Mutating a minibinder against a Methylacidiphilum glycosidase

The starting design is a 72-residue minibinder, modelled against the edge of a β-sheet in a Methylacidiphilum glycosidase. Structures and reported effects on binding all come from computation, not experiment.

Target sequence: MRGEEASKKEQETFIPDKNIKILKVLEILNDKKLKAGGLQSLIYERAYWNWGAIVPSDFRARAGQIYIFAWKKSGKPEALTARFEYRQLKTKEEVWSQSIYYPHAHGAIDSIFKVIGDAYFTNGTVFAWRFSILKNNVIIAQSKSFIW

Starting binder: GNLSLEQLLPLTAEEFLRRAGLSPNTPVLIIVRPTKRPGTYNAVFEAEDEDEDGEDEDGSERHILYARITVQ

Structure prediction before any mutation:
């Protein structure tokens, strides 16, 4: 739904599950216009995320924001979805999403979502996001940016 | 009743894994974009073969399904 009134009628149920813990969130800015500022760890991170890039279009395709959510599923393996919803500066209130379906979620999991290439340059910087773990279409854990 | 998009996506991901010959436990990346037609979505499903150690040189294969999903 393109951020219009009909889509707001869906309210999502949140029922916390003690077996899920979101441990940390890491945002990586992979954009040449943003100087690394002499920080060696940022220089190494950019070399990593640009691996295999040779020509300008390769770098453009990899440029943008990368989100890593570390979380843990205790107990029996089960099917869960990690969903990353986000809003960007040029599309404003429009909510976009990516998901990873884990048919057999168990233990420590890193869910990686990339907003890169055309998604980054056309729609602008991500300024708000929500990370959710869903079981049977019910949110059982979530983490949000300050402005979500 | 009718299945929502959020219910359809996991089912489609499971079918994708089966048709690709991938382990049924393989994580599936799903990218969904709405179209101009309400209730119709373009979706991309992506999964990789896990090599035996999880290490990768050239061993991983990337499988992609492009699908158009209509929710009644």
């Amino acid at each position: 739904m393109r951020g219009e009134e009909a889509s707001k009628k869906e309210q999502e149920t949140f029922i916390p599950d003690k077996n899920i813990k979101i441990l940390k969130v890491l945002e990586i800015l992979n954009d040449k216009k943003l100087k690394a500022g002499g920080l060696q760890s940022l220089i190494y991170e950019r070399a990593y995320w640009n691996w295999g890039a040779i020509v300008p279009s390769d770098f453009r395709a990899r440029a943008g924001q990368i989100y890593i959510f570390a979380w843990k599923k205790s107990g029996k393996p089960e099917a869960l979805t990690a969903r990353f919803e986000y809003r960007q500066l040029k599309t404003k209130e429009e909510v976009w999403s990516q998901s990873i379906y884990y048919p057999h979620a168990h233990g420590a999991i890193d869910s990686i979502f990339k907003v890169i290439g055309d998604a980054y340059f056309t729609n602008g910087t991500v300024f708000a996001w929500r990370f959710s773990i869903l079981k049977n279409n019910v949110i059982i854990a979530q983490s949000k940016s300050f402005i979500w | 009743g009718n299945l929502s998009l959020e219910q359809l996506l996991p089912l489609t991901a499971e079918e994708f894994l089966r048709r690709a010959g991938l382990s049924p436990n393989t994580p599936v990346l799903i990218i969904v974009r709405p179209t101009k037609r309400p209730g119709t979505y373009n979706a991309v499903f992506e999964a990789e073969d896990e090599d035996e150690d999880g290490e990768d040189e050239d061993g991983s294969e990337r499988h992609i399904l492009y699908a158009r999903i209509t929710v009644q």

The binder's first strand pairs with a target strand through backbone hydrogen bonds, Val28 to target Tyr101 and Ile30 to target Ser99. Further along, Ile31 and Arg33 rest against target Gln98 and Trp96. From the first helix, Pro10, Ala13 and Glu14 gather around target Tyr101, while loop residues Asn25 and Pro27 meet target His104 and Tyr102.

Each mutant is built on and compared with the reference, the best design so far. Residues belong to the binder unless marked as the target's.

Problem: What happens with P10R in the first helix and S60Y in the third strand?

Solution: The pair is predicted to stabilize the complex and becomes the reference. Arg10 keeps proline's contact with target Tyr101 and adds a hydrogen bond to target Asn136, which proline's side chain cannot make. Position 60 has no lasting target contact before or after. Arginine is the likelier contributor, though it is not tested alone.

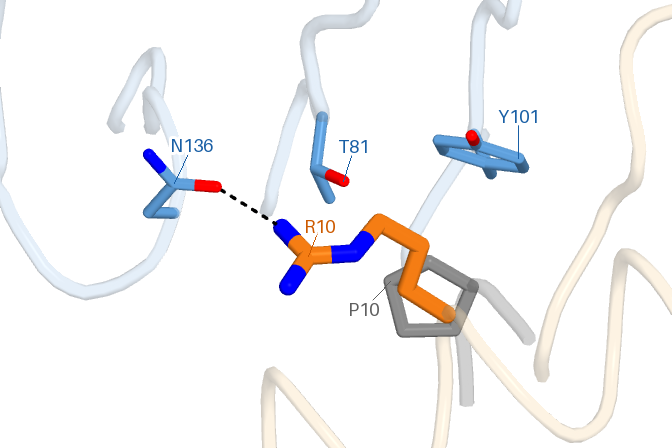
P10R near target Thr81, Tyr101 and Asn136, with the old side chain in gray, the new in orange and target residues in blue. In every panel, a dashed line is a polar contact in that particular model; the text follows the consensus of the predictions, so the two can differ.

Problem: How do Q7E in the helix and N25V in a loop fare?

Solution: This mutant comes out far behind in the prediction and is dropped. In the reference, Gln7 lies against target Asn137 and Asn25 against target His104. The mutant cannot be placed reliably, so its contacts offer no explanation.

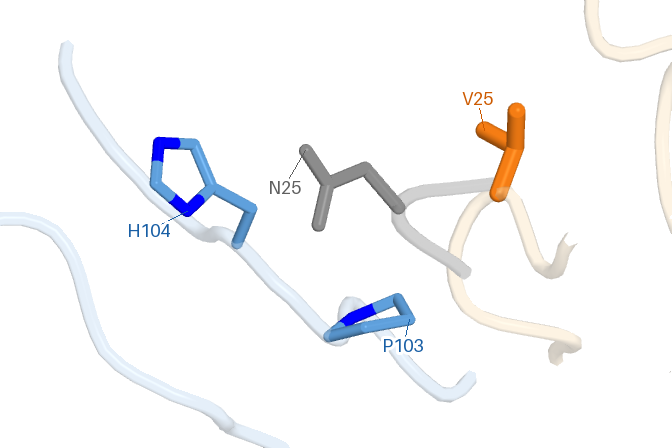
N25V overlaid on the reference pose, near target Pro103 and His104.

Problem: What follows from S4A near the N-terminus and P34S in the first strand?

Solution: The predicted effect is negative, and the reference stays. Alanine lacks the hydroxyl with which Ser4 can hydrogen-bond to target Asn137, and Ser34 gives up the proline ring's packing against target Glu94 and Trp96. Either loss could outweigh the new bond from Arg10 to target Asn137.

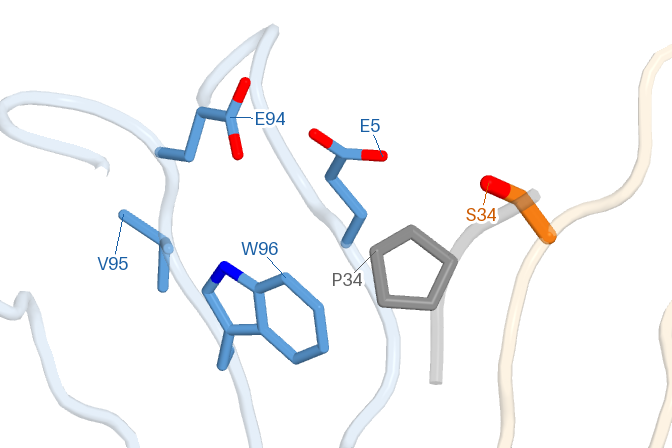
P34S near target Glu94, Val95 and Trp96.

Problem: What do the loop mutations N25S and P27W do?

Solution: They are expected to reduce affinity sharply and are not kept. Asn25 and Pro27 rest against target His104 and Tyr102, but the mutant has no dependable placement. Trading a small, rigid proline for bulky tryptophan may disturb the approach to the paired strand.

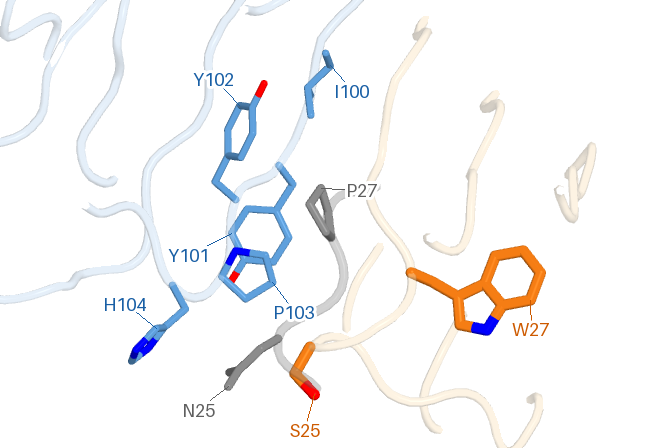
P27W and N25S overlaid on the reference pose, beside target Tyr101, Tyr102 and His104.

Problem: How does the complex respond to E6W in the helix and I31L in the first strand?

Solution: The mutations are predicted to destabilize it greatly, so neither is retained. Glu6, although near the like charge of target Glu12, forms a salt bridge with target Arg83 and touches target Leu134. Neutral Trp6 lies against target Arg83 and Ser99 but cannot form that bridge. Leu31 loses isoleucine's contact with target Gln98 and only grazes target Ser97.

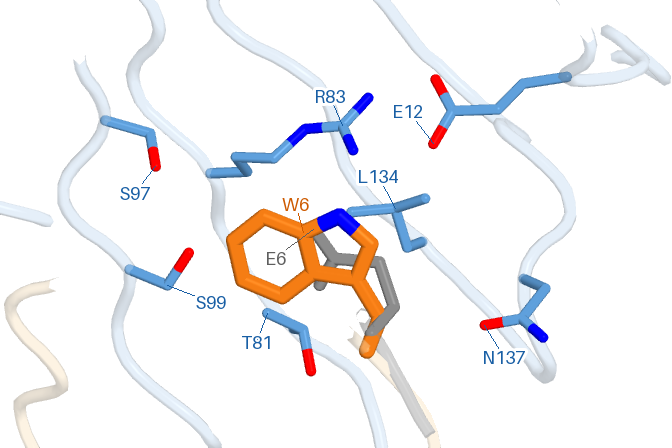
E6W among target Glu12, Arg83, Ser99 and Leu134.

Problem: What is the effect of R10D and A13P, both in the helix?

Solution: The predicted effect is strongly negative, and the reference stands. No trustworthy arrangement emerges. Short, acidic aspartate probably cannot reproduce Arg10's reach to target Tyr101 and Asn136, while proline may distort the helix where Ala13 meets the same tyrosine.

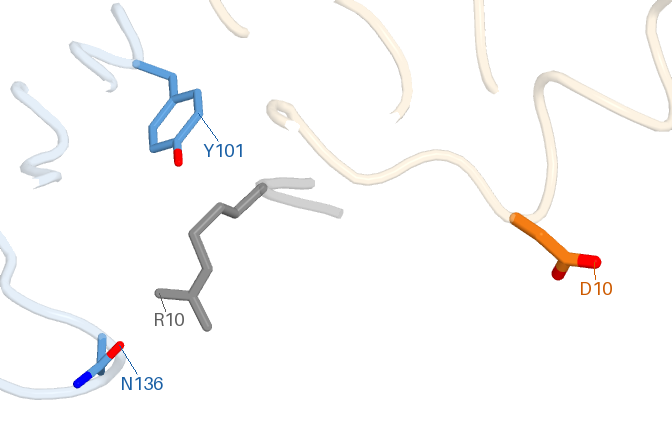
R10D overlaid on the reference pose, near target Tyr101 and Asn136.

Problem: What comes of R10M, A13R and L17P in the helix, with R33V in the first strand?

Solution: The mutant falls far behind in the prediction and is discarded. Met10 loses arginine's contacts with target Tyr101 and Asn136, and Pro17 loses leucine's faint touch on target Pro103. Arg13 and Val33 still meet target Tyr101 and Trp96, respectively. The binder shifts, bringing Leu29 against target Ile100 but breaking Ser4's hydrogen bond and Glu6's salt bridge. A proline-distorted helix is one possible cause.

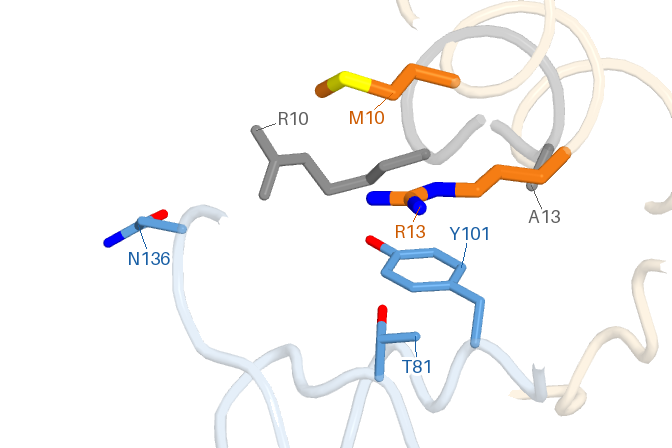
A13R and R10M near target Thr81, Tyr101 and Asn136.

Problem: How does S4L fare alongside the first-strand mutations V28M, I30Q and R33M?

Solution: A large drop in affinity is expected, and the set is rejected. The binding position becomes uncertain. Leucine cannot replace Ser4's side-chain bond to target Asn137, and Met33 removes the arginine lying against target Trp96. Val28 and Ile30 are β-branched, a shape that favors strands, so replacing them may weaken the pairing with target Tyr101 and Ser99.

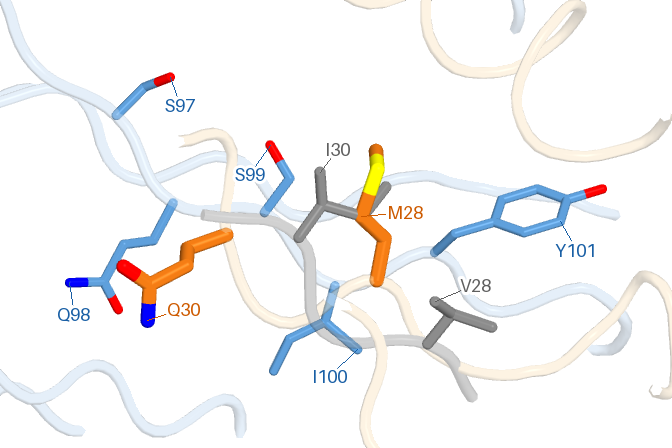
I30Q and V28M overlaid on the reference pose, along target Ser97 to Tyr101.

Problem: What happens with Q7E and L9K in the helix, plus E61K and Y66H in the third strand?

Solution: This mutant comes out ahead in the prediction, and all four mutations enter the reference. Leu9 has no lasting target contact, whereas Lys9's long, amine-tipped side chain hydrogen-bonds to target Ser99. Arg10 also gains a bond to the backbone of target Asn136. Glu7 touches target Asn137 more lightly than glutamine does, and positions 61 and 66 remain unengaged. The new bonds plausibly explain the gain, but no mutation is isolated.

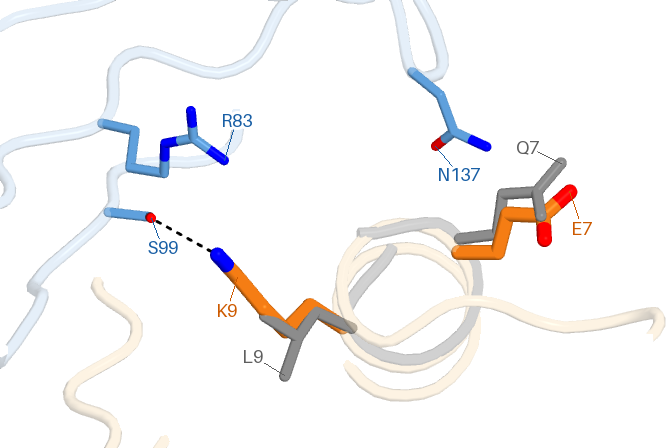
L9K and Q7E near target Arg83, Ser99 and Asn137.

Problem: What results from L5F and A13K in the helix, V28L in the first strand and E57D in a loop?

Solution: They are predicted to destabilize the complex severely and are left behind. The mutant finds no reliable docking position. In the reference, Leu5 has no stable target contact and Glu57 just brushes target Trp51. Suspicion falls more on replacing Ala13 and Val28, which both adjoin target Tyr101, where larger side chains may fit poorly.

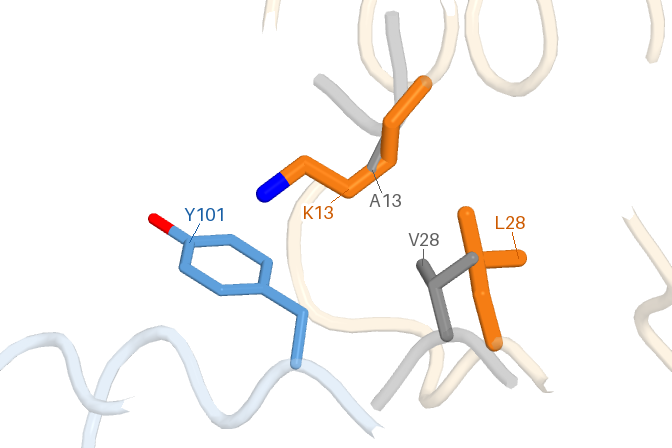
V28L and A13K beside target Tyr101.

Problem: What do the first-strand neighbors I30Y and I31K do?

Solution: The predicted effect is heavily negative, so the reference is unchanged. Tyr30 keeps the backbone bond to target Ser99 and adds packing there, Lys31 still meets target Gln98, and Leu29 settles against target Ile100. However, Lys9 loses its bond to target Ser99 and Arg10 lets go of target Asn136. The altered strand may seat the helix less well.

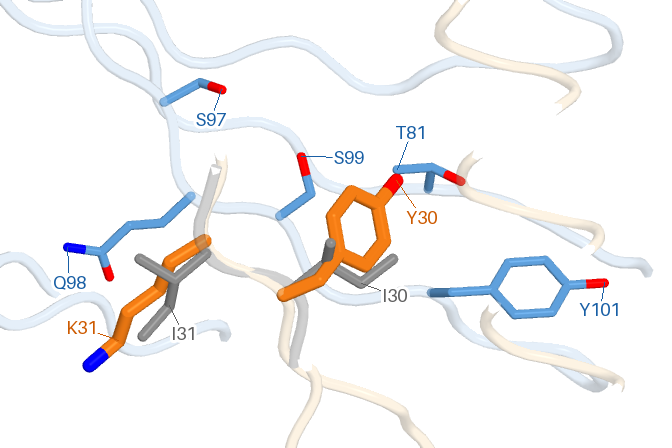
I30Y and I31K near target Gln98, Ser99 and Tyr101.

Problem: How do E14L in the helix, I30N in the first strand and the loop mutations P24L and E57F compare?

Solution: They are expected to reduce affinity substantially and are not adopted. Leu14 touches target Tyr101 but cannot make glutamate's hydrogen bond to it. Asn30 retains the backbone bond and presses against target Ser99. Leu24, like proline, skims target Pro103, while Phe57 leaves target Trp51. Elsewhere, Leu29 gains target Ile100, but Arg10 loses target Asn136 and Pro34 loses target Trp96. These losses may add up.

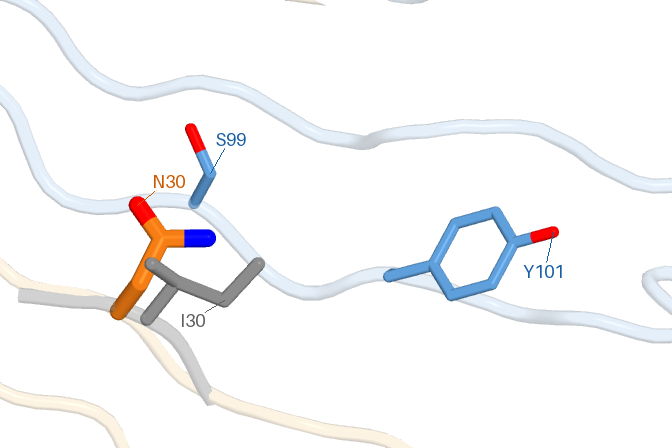
I30N near target Ser99 and Tyr101.

Problem: What happens when the loop mutation N25V is paired with T40V in the second strand?

Solution: The predicted effect is about neutral, and the reference stays. Val25 rests against target His104 as asparagine does, suggesting that this contact needs no polar group. Position 40 stays clear of the target. This mutant carries both Glu7 and Val25, so their earlier poor showing apparently depends on the surrounding sequence.

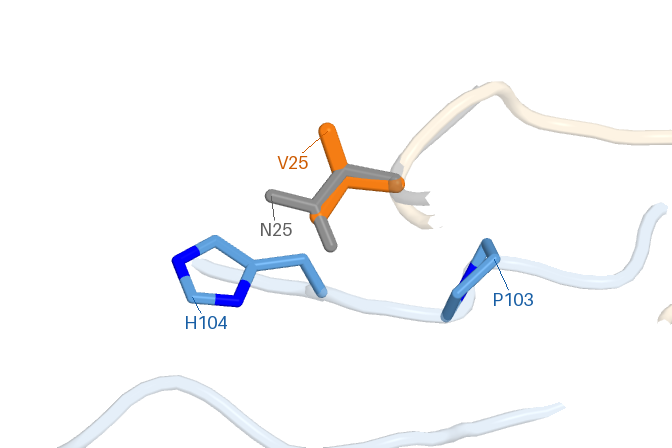
N25V beside target Pro103 and His104.

Problem: What is the effect of S23K in a loop and V44T in the second strand?

Solution: Predicted affinity is essentially unchanged, and the reference is retained. Neither position holds a target contact before or after, which probably explains the indifference.

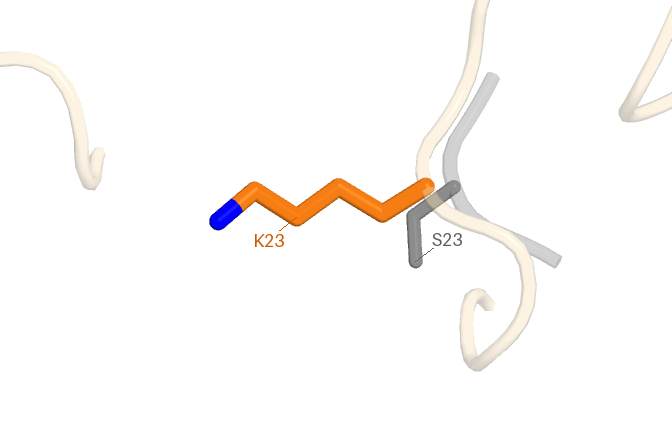
S23K, with no target residue close enough to be drawn.

Problem: How do E6D in the helix, L29M and V32G in the first strand and P38T in a loop fare?

Solution: The mutant trails by a wide margin in the prediction and is set aside. Shorter Asp6 keeps the salt bridge to target Arg83 but loses target Leu134. Flexible Gly32 drops valine's backbone bond to target Ser97, possibly fraying the strand. Met29 meets target Ile100 more fully than leucine does, and position 38 remains unengaged. The binder shifts, and Lys9 and Arg10 lose their bonds to target Ser99 and Asn136.

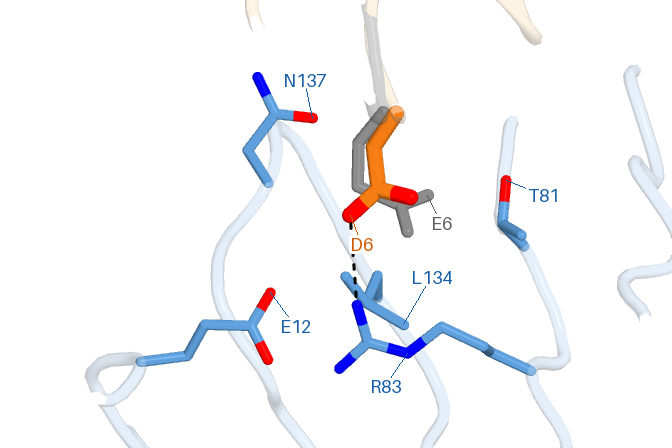
E6D near target Glu12, Arg83 and Leu134.

Problem: What follows from L29M and I30L in the first strand?

Solution: The pair is predicted to destabilize the complex markedly and is not kept. Met29 again lies against target Ile100, and Leu30 keeps the backbone bond while adding packing against target Ser99. Pro34 loses target Trp96, but the contacts hardly explain so large a drop. Losing isoleucine's strand-favoring shape may contribute, as with the other replacements at position 30.

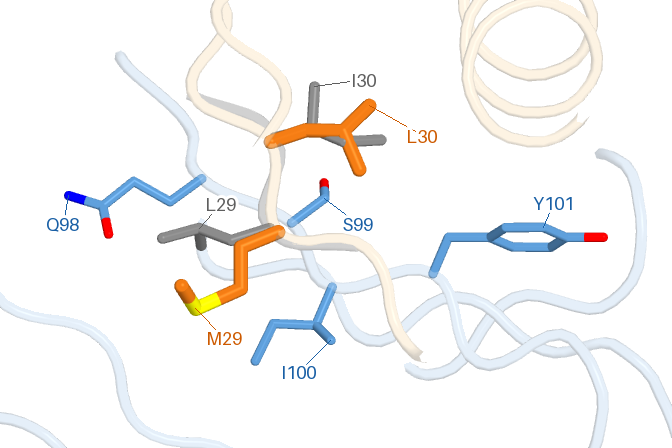
I30L and L29M along target Gln98 to Tyr101.

Problem: What comes of S4V near the N-terminus and E6L in the helix?

Solution: The predicted effect is strongly negative, leaving the reference in place. Val4 loses serine's bond to target Asn137. Leu6 keeps contact with target Leu134 and, along with Leu3, reaches target Asn137, but the salt bridge to target Arg83 disappears. Lys9 and Arg10 also lose their bonds to target Ser99 and Asn136. Nonpolar packing seems a poor substitute for this polar network.

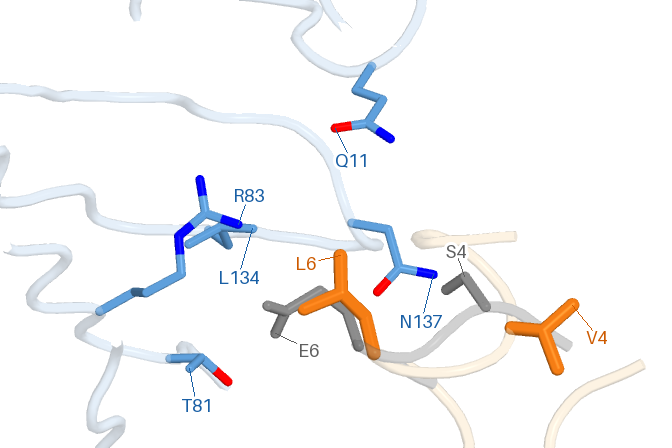
E6L and S4V near target Arg83, Leu134 and Asn137.

The best design overall carries Q7E, L9K, P10R, S60Y, E61K and Y66H. It comes out ahead of the start in the prediction, with a confidently modelled interface.

Final binder: GNLSLEELKRLTAEEFLRRAGLSPNTPVLIIVRPTKRPGTYNAVFEAEDEDEDGEDEDGYKRHILHARITVQ

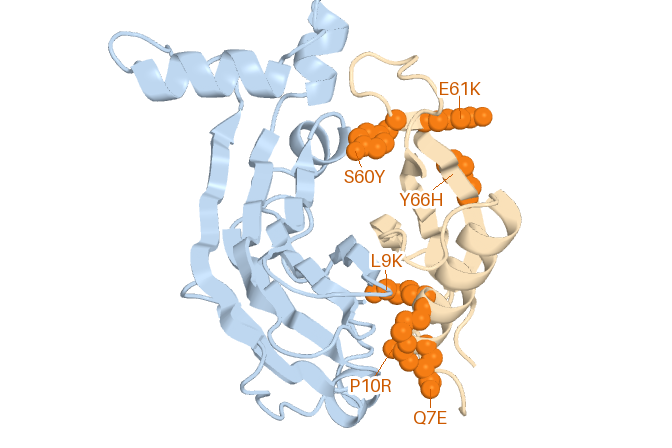
The whole final complex, with the target in pale blue, the binder in pale orange and side chains that differ from the start as orange spheres.

For this target, the predictions favor a paired strand supported by a helix with polar contacts. On the strand, they favor β-branched Val28, Ile30 and Val32, whose backbones bond to target Tyr101, Ser99 and Ser97. Ile31 supplies packing against target Gln98, Arg33 and Pro34 against target Trp96, and nearby Pro27 against target Tyr102.

In and just before the helix, they favor a small hydroxyl at position 4 for target Asn137, and glutamate at 6 to reach both target Arg83 and Leu134. Long hydrogen-bond donors, Lys9 and Arg10, suit target Ser99 and Asn136, while small Ala13 and hydrogen-bonding Glu14 suit target Tyr101. Positions 23, 25, 40 and 44 tolerate some change.

The predictions disfavor new prolines in the helix, glycine in the paired strand, replacing Ile30, and trading polar contacts for hydrophobic ones. Extra packing against target Ile100 brings no evident benefit. Because every mutant combines mutations, these preferences for individual positions remain inferences.